The binder covers a surface made mostly of loops on the anaerobic ribonucleoside-triphosphate reductase-activating protein from the Terrabacteria group. A loop near the target's N terminus offers both hydrophobic side chains and backbone hydrogen bonds, and the site extends to a tyrosine near the end of a helix and to a patch containing two tryptophans.

Target sequence: MKYNIVRKMDISNGPGVRVSVFMQGCEFHCKNCFNPETWSFENGKEFTQGTIDEVLNLCNQDYIKGLSILGGEPMHPKNIDGTTKLAKAFKEKYPNKNLWIWSGFKFDEDLKDKEVMKYVDVLVDGRYVDEMHNPNLKWRGSTNQRVIDVQKSLKDKKISFWE

Starting binder sequence: SFEELKERMMEDLRRRKEIDEEFLKSIDEQVRDGKYESVQGIQPLTPEEAKEKLLNLKEQVKEDLARVKAKMAELEAL

Modelled complex:
Amino acid sequence: MKYNIVRKMDISNGPGVRVSVFMQGCEFHCKNCFNPETWSFENGKEFTQGTIDEVLNLCNQDYIKGLSILGGEPMHPKNIDGTTKLAKAFKEKYPNKNLWIWSGFKFDEDLKDKEVMKYVDVLVDGRYVDEMHNPNLKWRGSTNQRVIDVQKSLKDKKISFWE
Amino acid sequence: SFEELKERMMEDLRRRKEIDEEFLKSIDEQVRDGKYESVQGIQPLTPEEAKEKLLNLKEQVKEDLARVKAKMAELEAL
């Protein structure tokens, strides 16, 4: 499994100042994707325990409010085990910091029963659809995407949107 | 043991200090060069917005670095 980049002080991919991990590999290939460099599963850097340890060290600063996981497709079958390992390690060490994940898969159809969902605070789900692009949207690129409060949705057994 | 705990705490503080120093250098380079990482993202920023947020972050990192150094000095005295 591979990743593209770790952004150490990200202020454009989730609320507050965050560490962001861009996973490598995606099969959706949406028109005018924001990160087409993350499509190939053959590019990027090896995702290891050392990668996880570095991310956790970067998150060990009071001014870092959370972790964002995005890039290519973090929930792709080739990536989901690594994404789950990172998500678990992050939430076990920092239970009071938030975890955001972006995925072209859908919460209710694809993701809600996956182990990784135990650790996710906010999921932005759905493929980017260029024809539905709206630059005024918060935390999503197109109107079809949803910003989901995962833990509340799992508890209530129905989708709750994050505010 | 006390000595093992002290060494683990000191090692953690050294890592935090190094990260704070790296962040300050990165912020200074971005502001100096006018090239900001944060102009690309799901919530893209103008260069002016990115500069403002980074300068605010710089102050928070400086304050954290001062606290880390003070804690290191205190721990070393034990």
């Amino acid at each position: 499994m591979k990743y593209n980049i770790v952004r150490k002080m990200d202020i454009s991919n989730g609320p507050g100042v965050r560490v962001s991990v861009f996973m490598q590999g995606c099969e959706f290939h949406c028109k005018n994707c924001f990160n087409p460099e993350t499509w190939s599963f053959e590019n990027g850097k090896e995702f290891t325990q050392g990668t996880i340890d570095e991310v956790l060290n970067l998150c060990n600063q009071d001014y870092i409010k959370g972790l964002s996981i995005l890039g290519g497709e973090p929930m792709h079958p080739k990536n989901i085990d690594g994404t789950t390992k990172l998500a678990k390690a992050f939430k076990e060490k920092y239970p009071n910091k938030n975890l955001w994940i972006w995925s072209g898969f859908k919460f209710d159809e694809d993701l809600k029963d996956k182990e990784v969902m135990k650790y996710v605070d906010v999921l932005v789900d759905g493929r980017y659809v260029d024809e539905m692009h709206n630059p005024n949207l918060k935390w999503r690129g197109s109107t079809n995407q949803r910003v989901i409060d995962v833990q509340k949705s799992l508890k209530d057994k129905k989708i709750s949107f994050w505010e | 043991s006390f000595e093992e705990l002290k060494e683990r705490m000191m090692e953690d503080l050294r890592r935090r200090k190094e990260i704070d120093e790296e962040f300050l250098k990165s912020i200074d380079e971005q502001v100096r060069d006018g090239k900001y990482e944060s102009v690309q993202g799901i919530q893209p920023l103008t260069p002016e917005e990115a500069k403002e947020k980074l300068l605010n972050l710089k102050e928070q990192v400086k304050e954290d670095l001062a606290r880390v150094k003070a804690k290191m000095a205190e721990l070393e005295a034990l």

The 78-residue minibinder lays two helices against target M9 and Y63, while its connecting loop follows target I11 and S12 and reaches W102 and W139. Each design below edits the working design, meaning the best binder so far, and is compared with it. All structures and binding effects described here are computed predictions, not experimental observations.

## Design 1: position 67

The edit is R to K at position 67, where the second helix only grazes target D62. Predicted binding is unchanged, and the edit is dropped. Lysine finds no lasting partner, suggesting that the arginine's contact contributes little here.

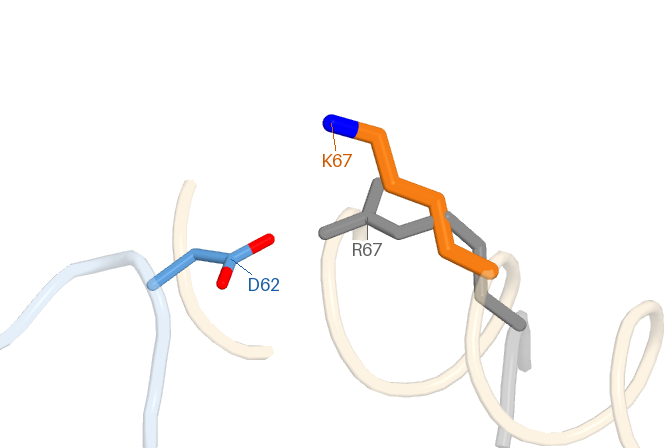
R to K at position 67 near target D62, with the old side chain gray, the new one orange and target residues blue. Only one of the repeated predictions is pictured each time, with dashes for its possible hydrogen bonds; the text counts only contacts that most of the models share.

## Design 2: positions 39 and 44

Two loop residues without stable target contacts change: V to A at position 39 and P to K at position 44. The pair brings a predicted gain and enters the working design. A39 merely brushes target S12 and K44 makes no lasting contact, but binder G41 and Q43 add contacts with S12, and binder L54 meets target I11 as binder S38 stops packing there. The loop may settle better, though neither edit can be credited alone.

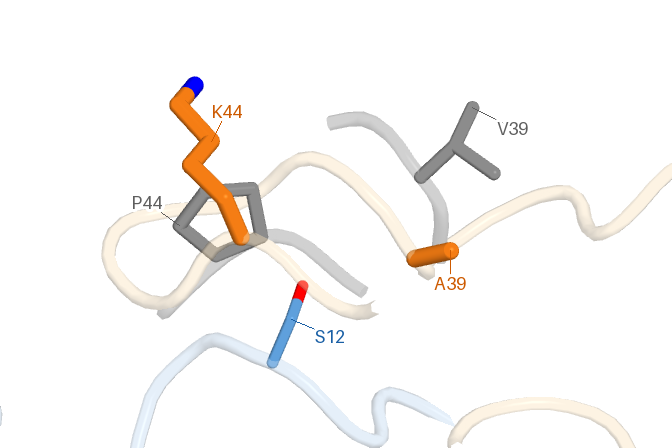
V to A at position 39 and P to K at position 44, with target S12.

## Design 3: position 26

S to W at position 26 replaces a first-helix serine in marginal contact with target M9. This design underperforms in silico and is set aside. Tryptophan does rest against M9, so the added contact leaves the result unexplained.

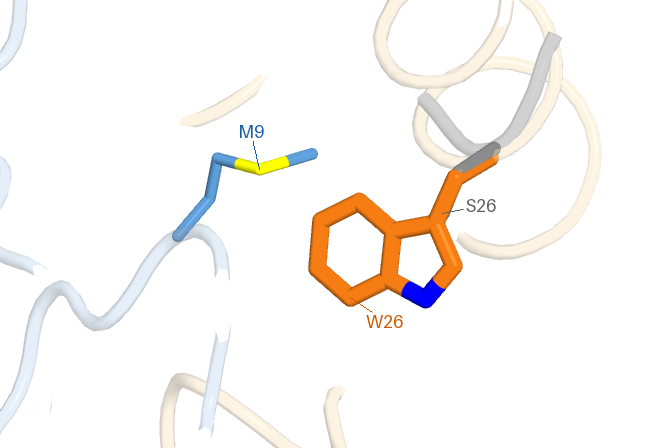
S to W at position 26, with target M9.

## Design 4: positions 20 and 43

The edits are D to Y at position 20, which hydrogen-bonds from the first helix to target Q61 and Y63, and Q to L at position 43, a loop residue touching target S12, L137, K138 and W139. A large predicted loss rules them out. Y20 packs without hydrogen bonding, L43 loses L137 and K138, and binder R16 releases target N60 and Q61. Lost polar contacts at either site may be responsible.

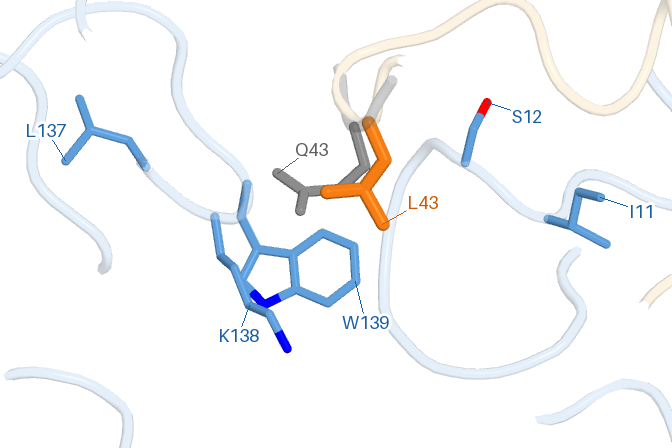
Q to L at position 43, with target S12 and L137 to W139.

## Design 5: positions 16 and 27

In the first helix, R to P at position 16 accompanies I to V at position 27. The arginine contacts target N60 and Q61, the isoleucine target M9. The design is expected to be a much weaker binder and is discarded. P16 retains only N60, and V27 no longer reaches M9. Proline may also distort the helix, but its effect is not isolated.

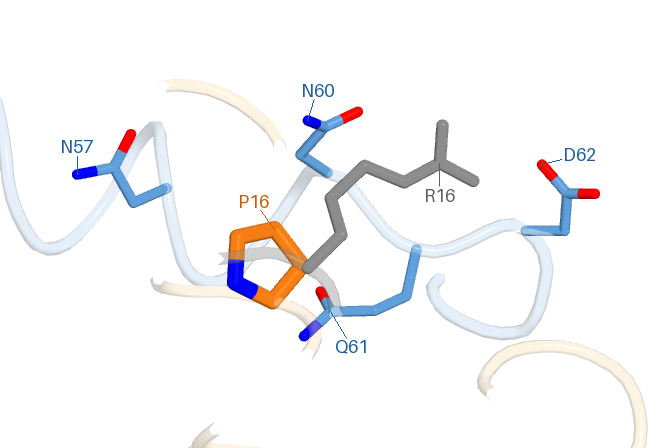
R to P at position 16, with target N60 and Q61.

## Design 6: position 45

L to S at position 45 alters a loop residue lying against target I11. The result is a predicted loss, so leucine stays. Serine makes no stable contact, and binder G41 loses its hydrogen bond to target S12. A nonpolar side chain here probably anchors the loop.

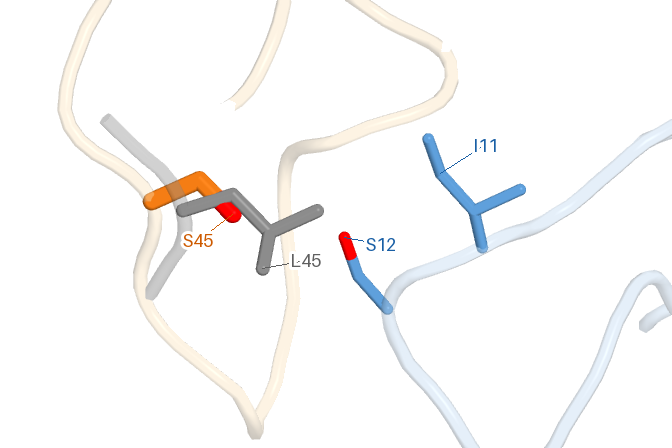
L to S at position 45, with target I11 and S12.

## Design 7: positions 22 and 45

E to Q at position 22, a first-helix site skimming target K8, joins L to M at position 45, beside target I11. The combination outperforms in silico and becomes the working design. Q22 hydrogen-bonds to K8, while M45 touches both I11 and target S12. Flexible methionine plausibly extends the nonpolar anchor, although the new hydrogen bond could matter as much.

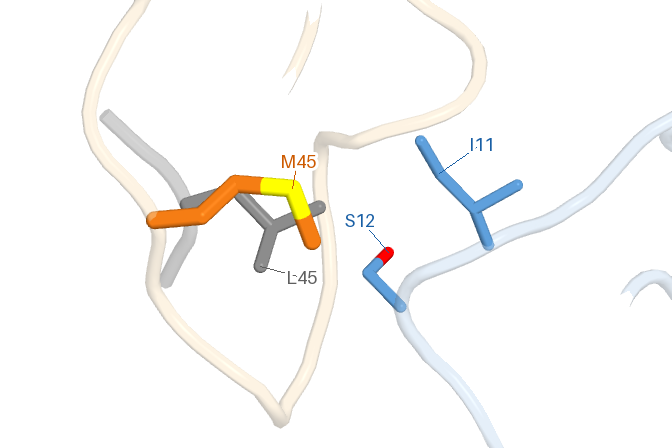
L to M at position 45, with target I11 and S12.

## Design 8: positions 54 and 60

The second helix receives L to F at position 54, which contacts target I11, and Q to V at position 60, which grazes target Y63. Weaker binding is expected, and neither edit is kept. F54 and V60 pack against those same partners, but binder L57 loses Y63 and two loop contacts with target S12 disappear. The new shapes may displace their neighbours.

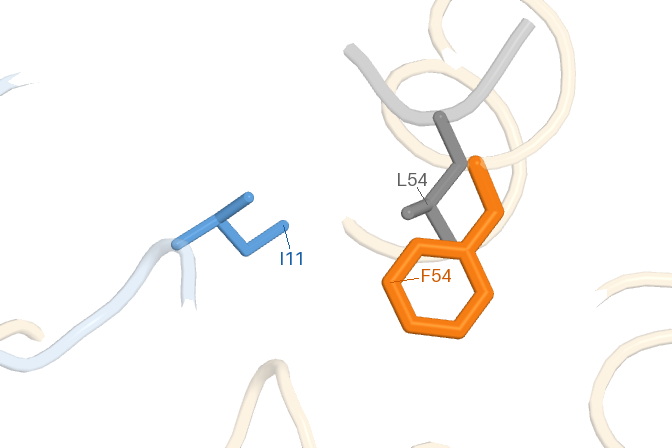
L to F at position 54, with target I11.

## Design 9: positions 27 and 64

I to F at position 27, against target M9, comes with D to V at position 64, a second-helix site touching target Y63 near the like-charged target D62. The pair underperforms in silico and is dropped. V64 keeps Y63, but F27 loses M9, and binder I19 and F23 shed contacts. The same losses accompany valine at position 27, suggesting that isoleucine helps seat the first helix.

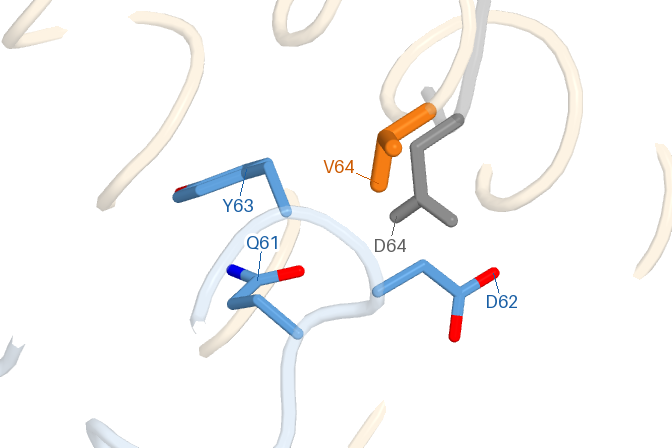
D to V at position 64, with target Q61, D62 and Y63.

## Design 10: position 57

L to I at position 57 reshapes a second-helix residue touching target M9, V17 and Y63. Computed binding stays about level, and leucine is retained. Isoleucine keeps only V17; the contacts do not explain why this costs so little.

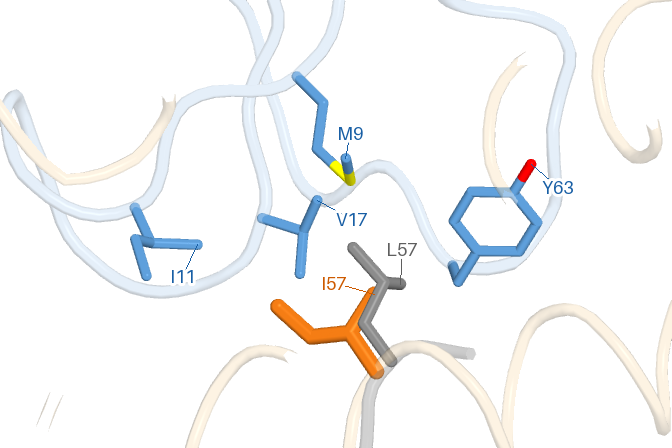
L to I at position 57, with target M9, V17 and Y63.

## Design 11: positions 20 and 43

D to T at position 20 is paired with Q to W at position 43. The aspartate hydrogen-bonds to target Q61 and Y63, and the glutamine contacts target S12, K138 and W139. The predicted loss is large, and both edits are discarded. T20 preserves its hydrogen bonds, whereas W43 keeps only W139, and binder positions 42 and 43 both lose backbone pairing with S12. The bulky indole is therefore the likelier cause.

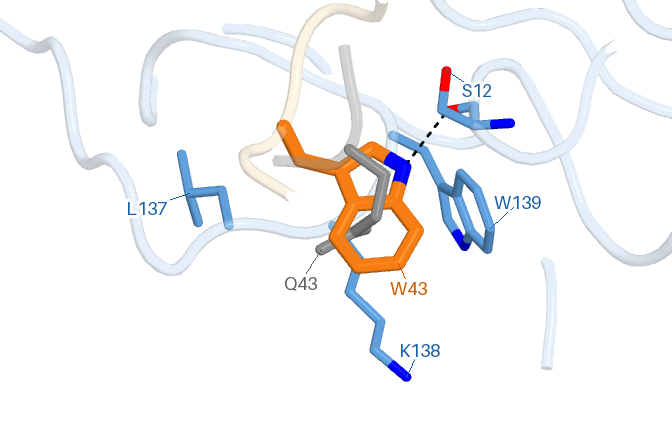
Q to W at position 43, with target S12, K138 and W139.

## Design 12: position 23

F to N at position 23 replaces a first-helix ring that contacts target K8, M9, L58, Y63 and I64. This is expected to be a stronger binder and becomes the working design. Asparagine keeps the M9 contact and hydrogen-bonds to Y63. A small polar partner for the tyrosine apparently suits this spot better than broad aromatic packing.

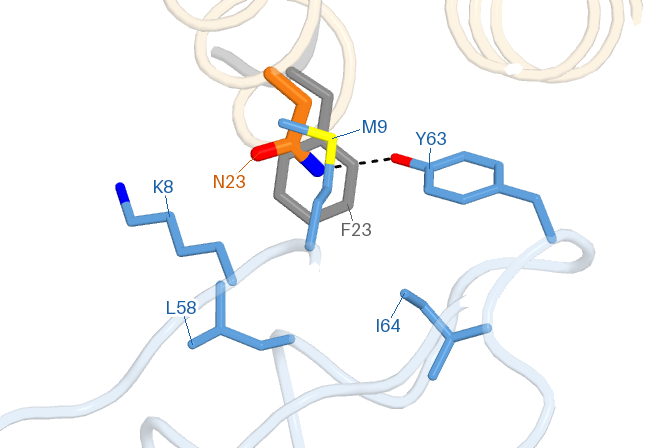
F to N at position 23, with target K8, M9, L58, Y63 and I64.

## Design 13: positions 53 and 64

Two second-helix edits preserve charge: K to R at position 53, against target I11, and D to E at position 64, beside target D62 and Y63. The design performs about equally in silico and is not adopted. R53 adds a hydrogen bond to the I11 backbone, and E64 bonds to target Q61 and the D62 backbone. The cost of shedding water may offset these bonds, and the like charges remain close.

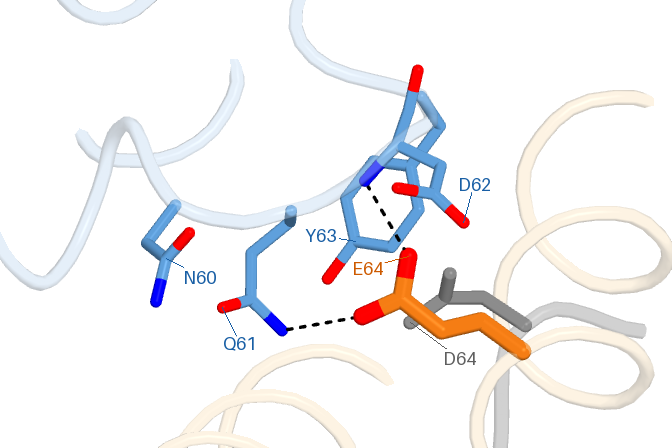
D to E at position 64, with target Q61, D62 and Y63.

## Design 14: positions 15 and 19

The first helix takes R to E at position 15, lightly touching target N57, and I to W at position 19, nestled against target N57, L58 and Q61. A predicted loss follows, leaving the working design as it is. E15 hydrogen-bonds to N57, while W19 keeps L58 but trades N57 and Q61 for target K8. Tryptophan may be too large for the isoleucine's place, though the charge reversal could also contribute.

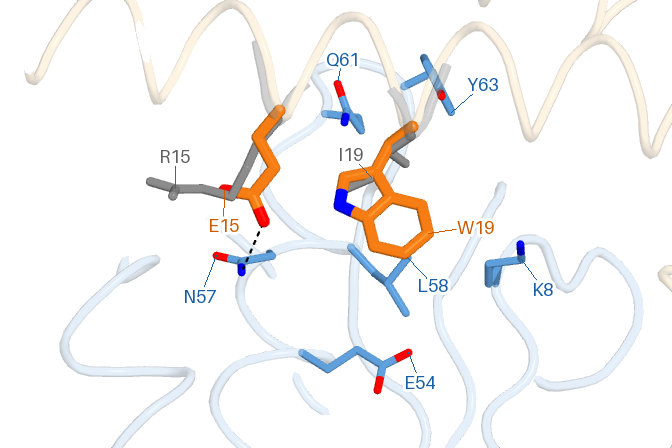
R to E at position 15 and I to W at position 19, with target K8, N57, L58 and Q61.

## Design 15: positions 40 and 45

In the loop, Q to E at position 40, whose backbone bonds to target R7, accompanies M to L at position 45, which touches target I11 and S12. The design underperforms in silico and is set aside. E40 keeps the backbone bond without forming a salt bridge, L45 loses S12, and binder S38, A39 and L54 lose contacts with I11. This fits a preference for methionine, although the added charge may share the blame.

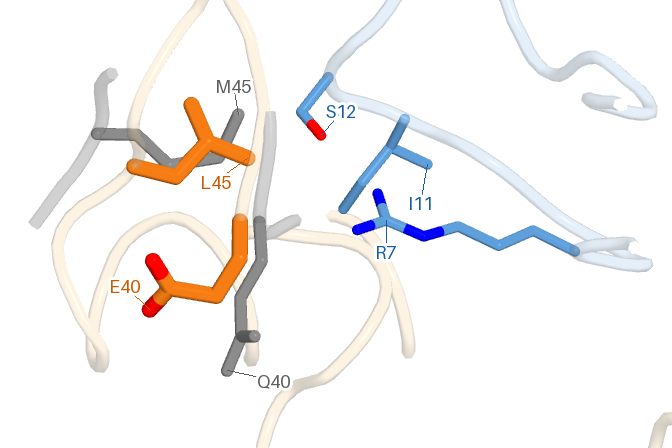
Q to E at position 40 and M to L at position 45, with target R7, I11 and S12.

## Design 16: positions 40 and 61

Q to E at position 40, beside target R7, now comes with V to F at position 61, where the second helix meets target Y63. Far weaker binding is expected, and neither edit is carried forward. The E40 backbone bonds to target R7 and S12, while F61 contacts target M9 and Y63, both of which binder L57 loses. Crowding by the ring is plausible, since losing those two contacts is tolerated in design 10, but the edits are not separated.

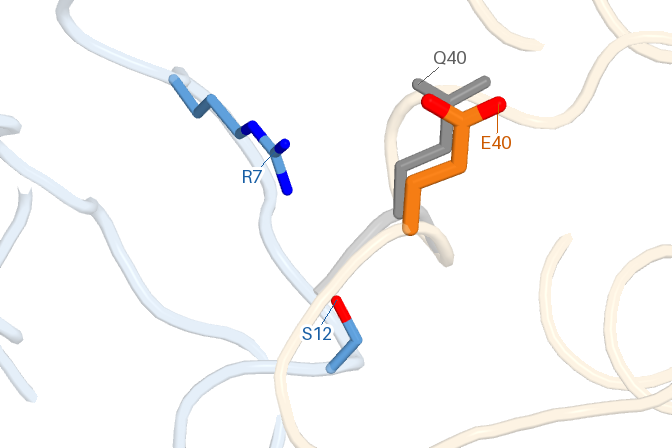
Q to E at position 40, with target R7 and S12.

## The final design and the target's preferences

Design 12 is the best overall, combining Q22, N23, A39, K44 and M45. It is expected to be a much stronger binder than the start, and its interface is modelled with confidence.

Final binder sequence: SFEELKERMMEDLRRRKEIDEQNLKSIDEQVRDGKYESAQGIQKMTPEEAKEKLLNLKEQVKEDLARVKAKMAELEAL

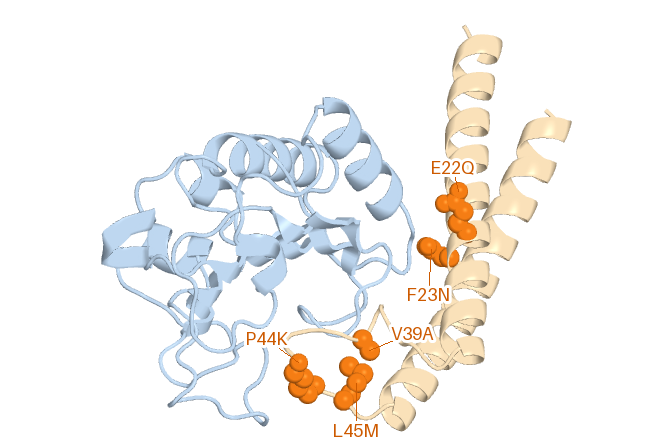
The final complex, with the target pale blue, the binder pale orange and side chains that differ from the start as orange spheres.

The predictions favor a binder loop that pairs its backbone with target S12 through I42 and Q43, with I42 against target F34, W102, W139 and R140. Binder position 45 does best with a flexible nonpolar side chain over target I11, and alanine at 39 with lysine at 44 is favored as a pair.

On the binder's helices, the favored pattern is medium-sized aliphatic residues at 19, 27, 54, 57 and 61, covering target M9, I11, L58 and Y63. Hydrogen-bonding residues complete it: binder D20 and N23 for target Y63, and binder Q22 for target K8. Among the gains, only that of N23 is traced to a single edit.

The predictions disfavor serine at binder position 45 and tryptophan at 26. On the less direct evidence of paired edits, they also disfavor proline at 16, hydrophobic replacements for Q43, and aromatic rings at 19, 20, 27, 54 or 61. Throughout, well-placed polar groups and moderate side chains fare better in silico than added bulk.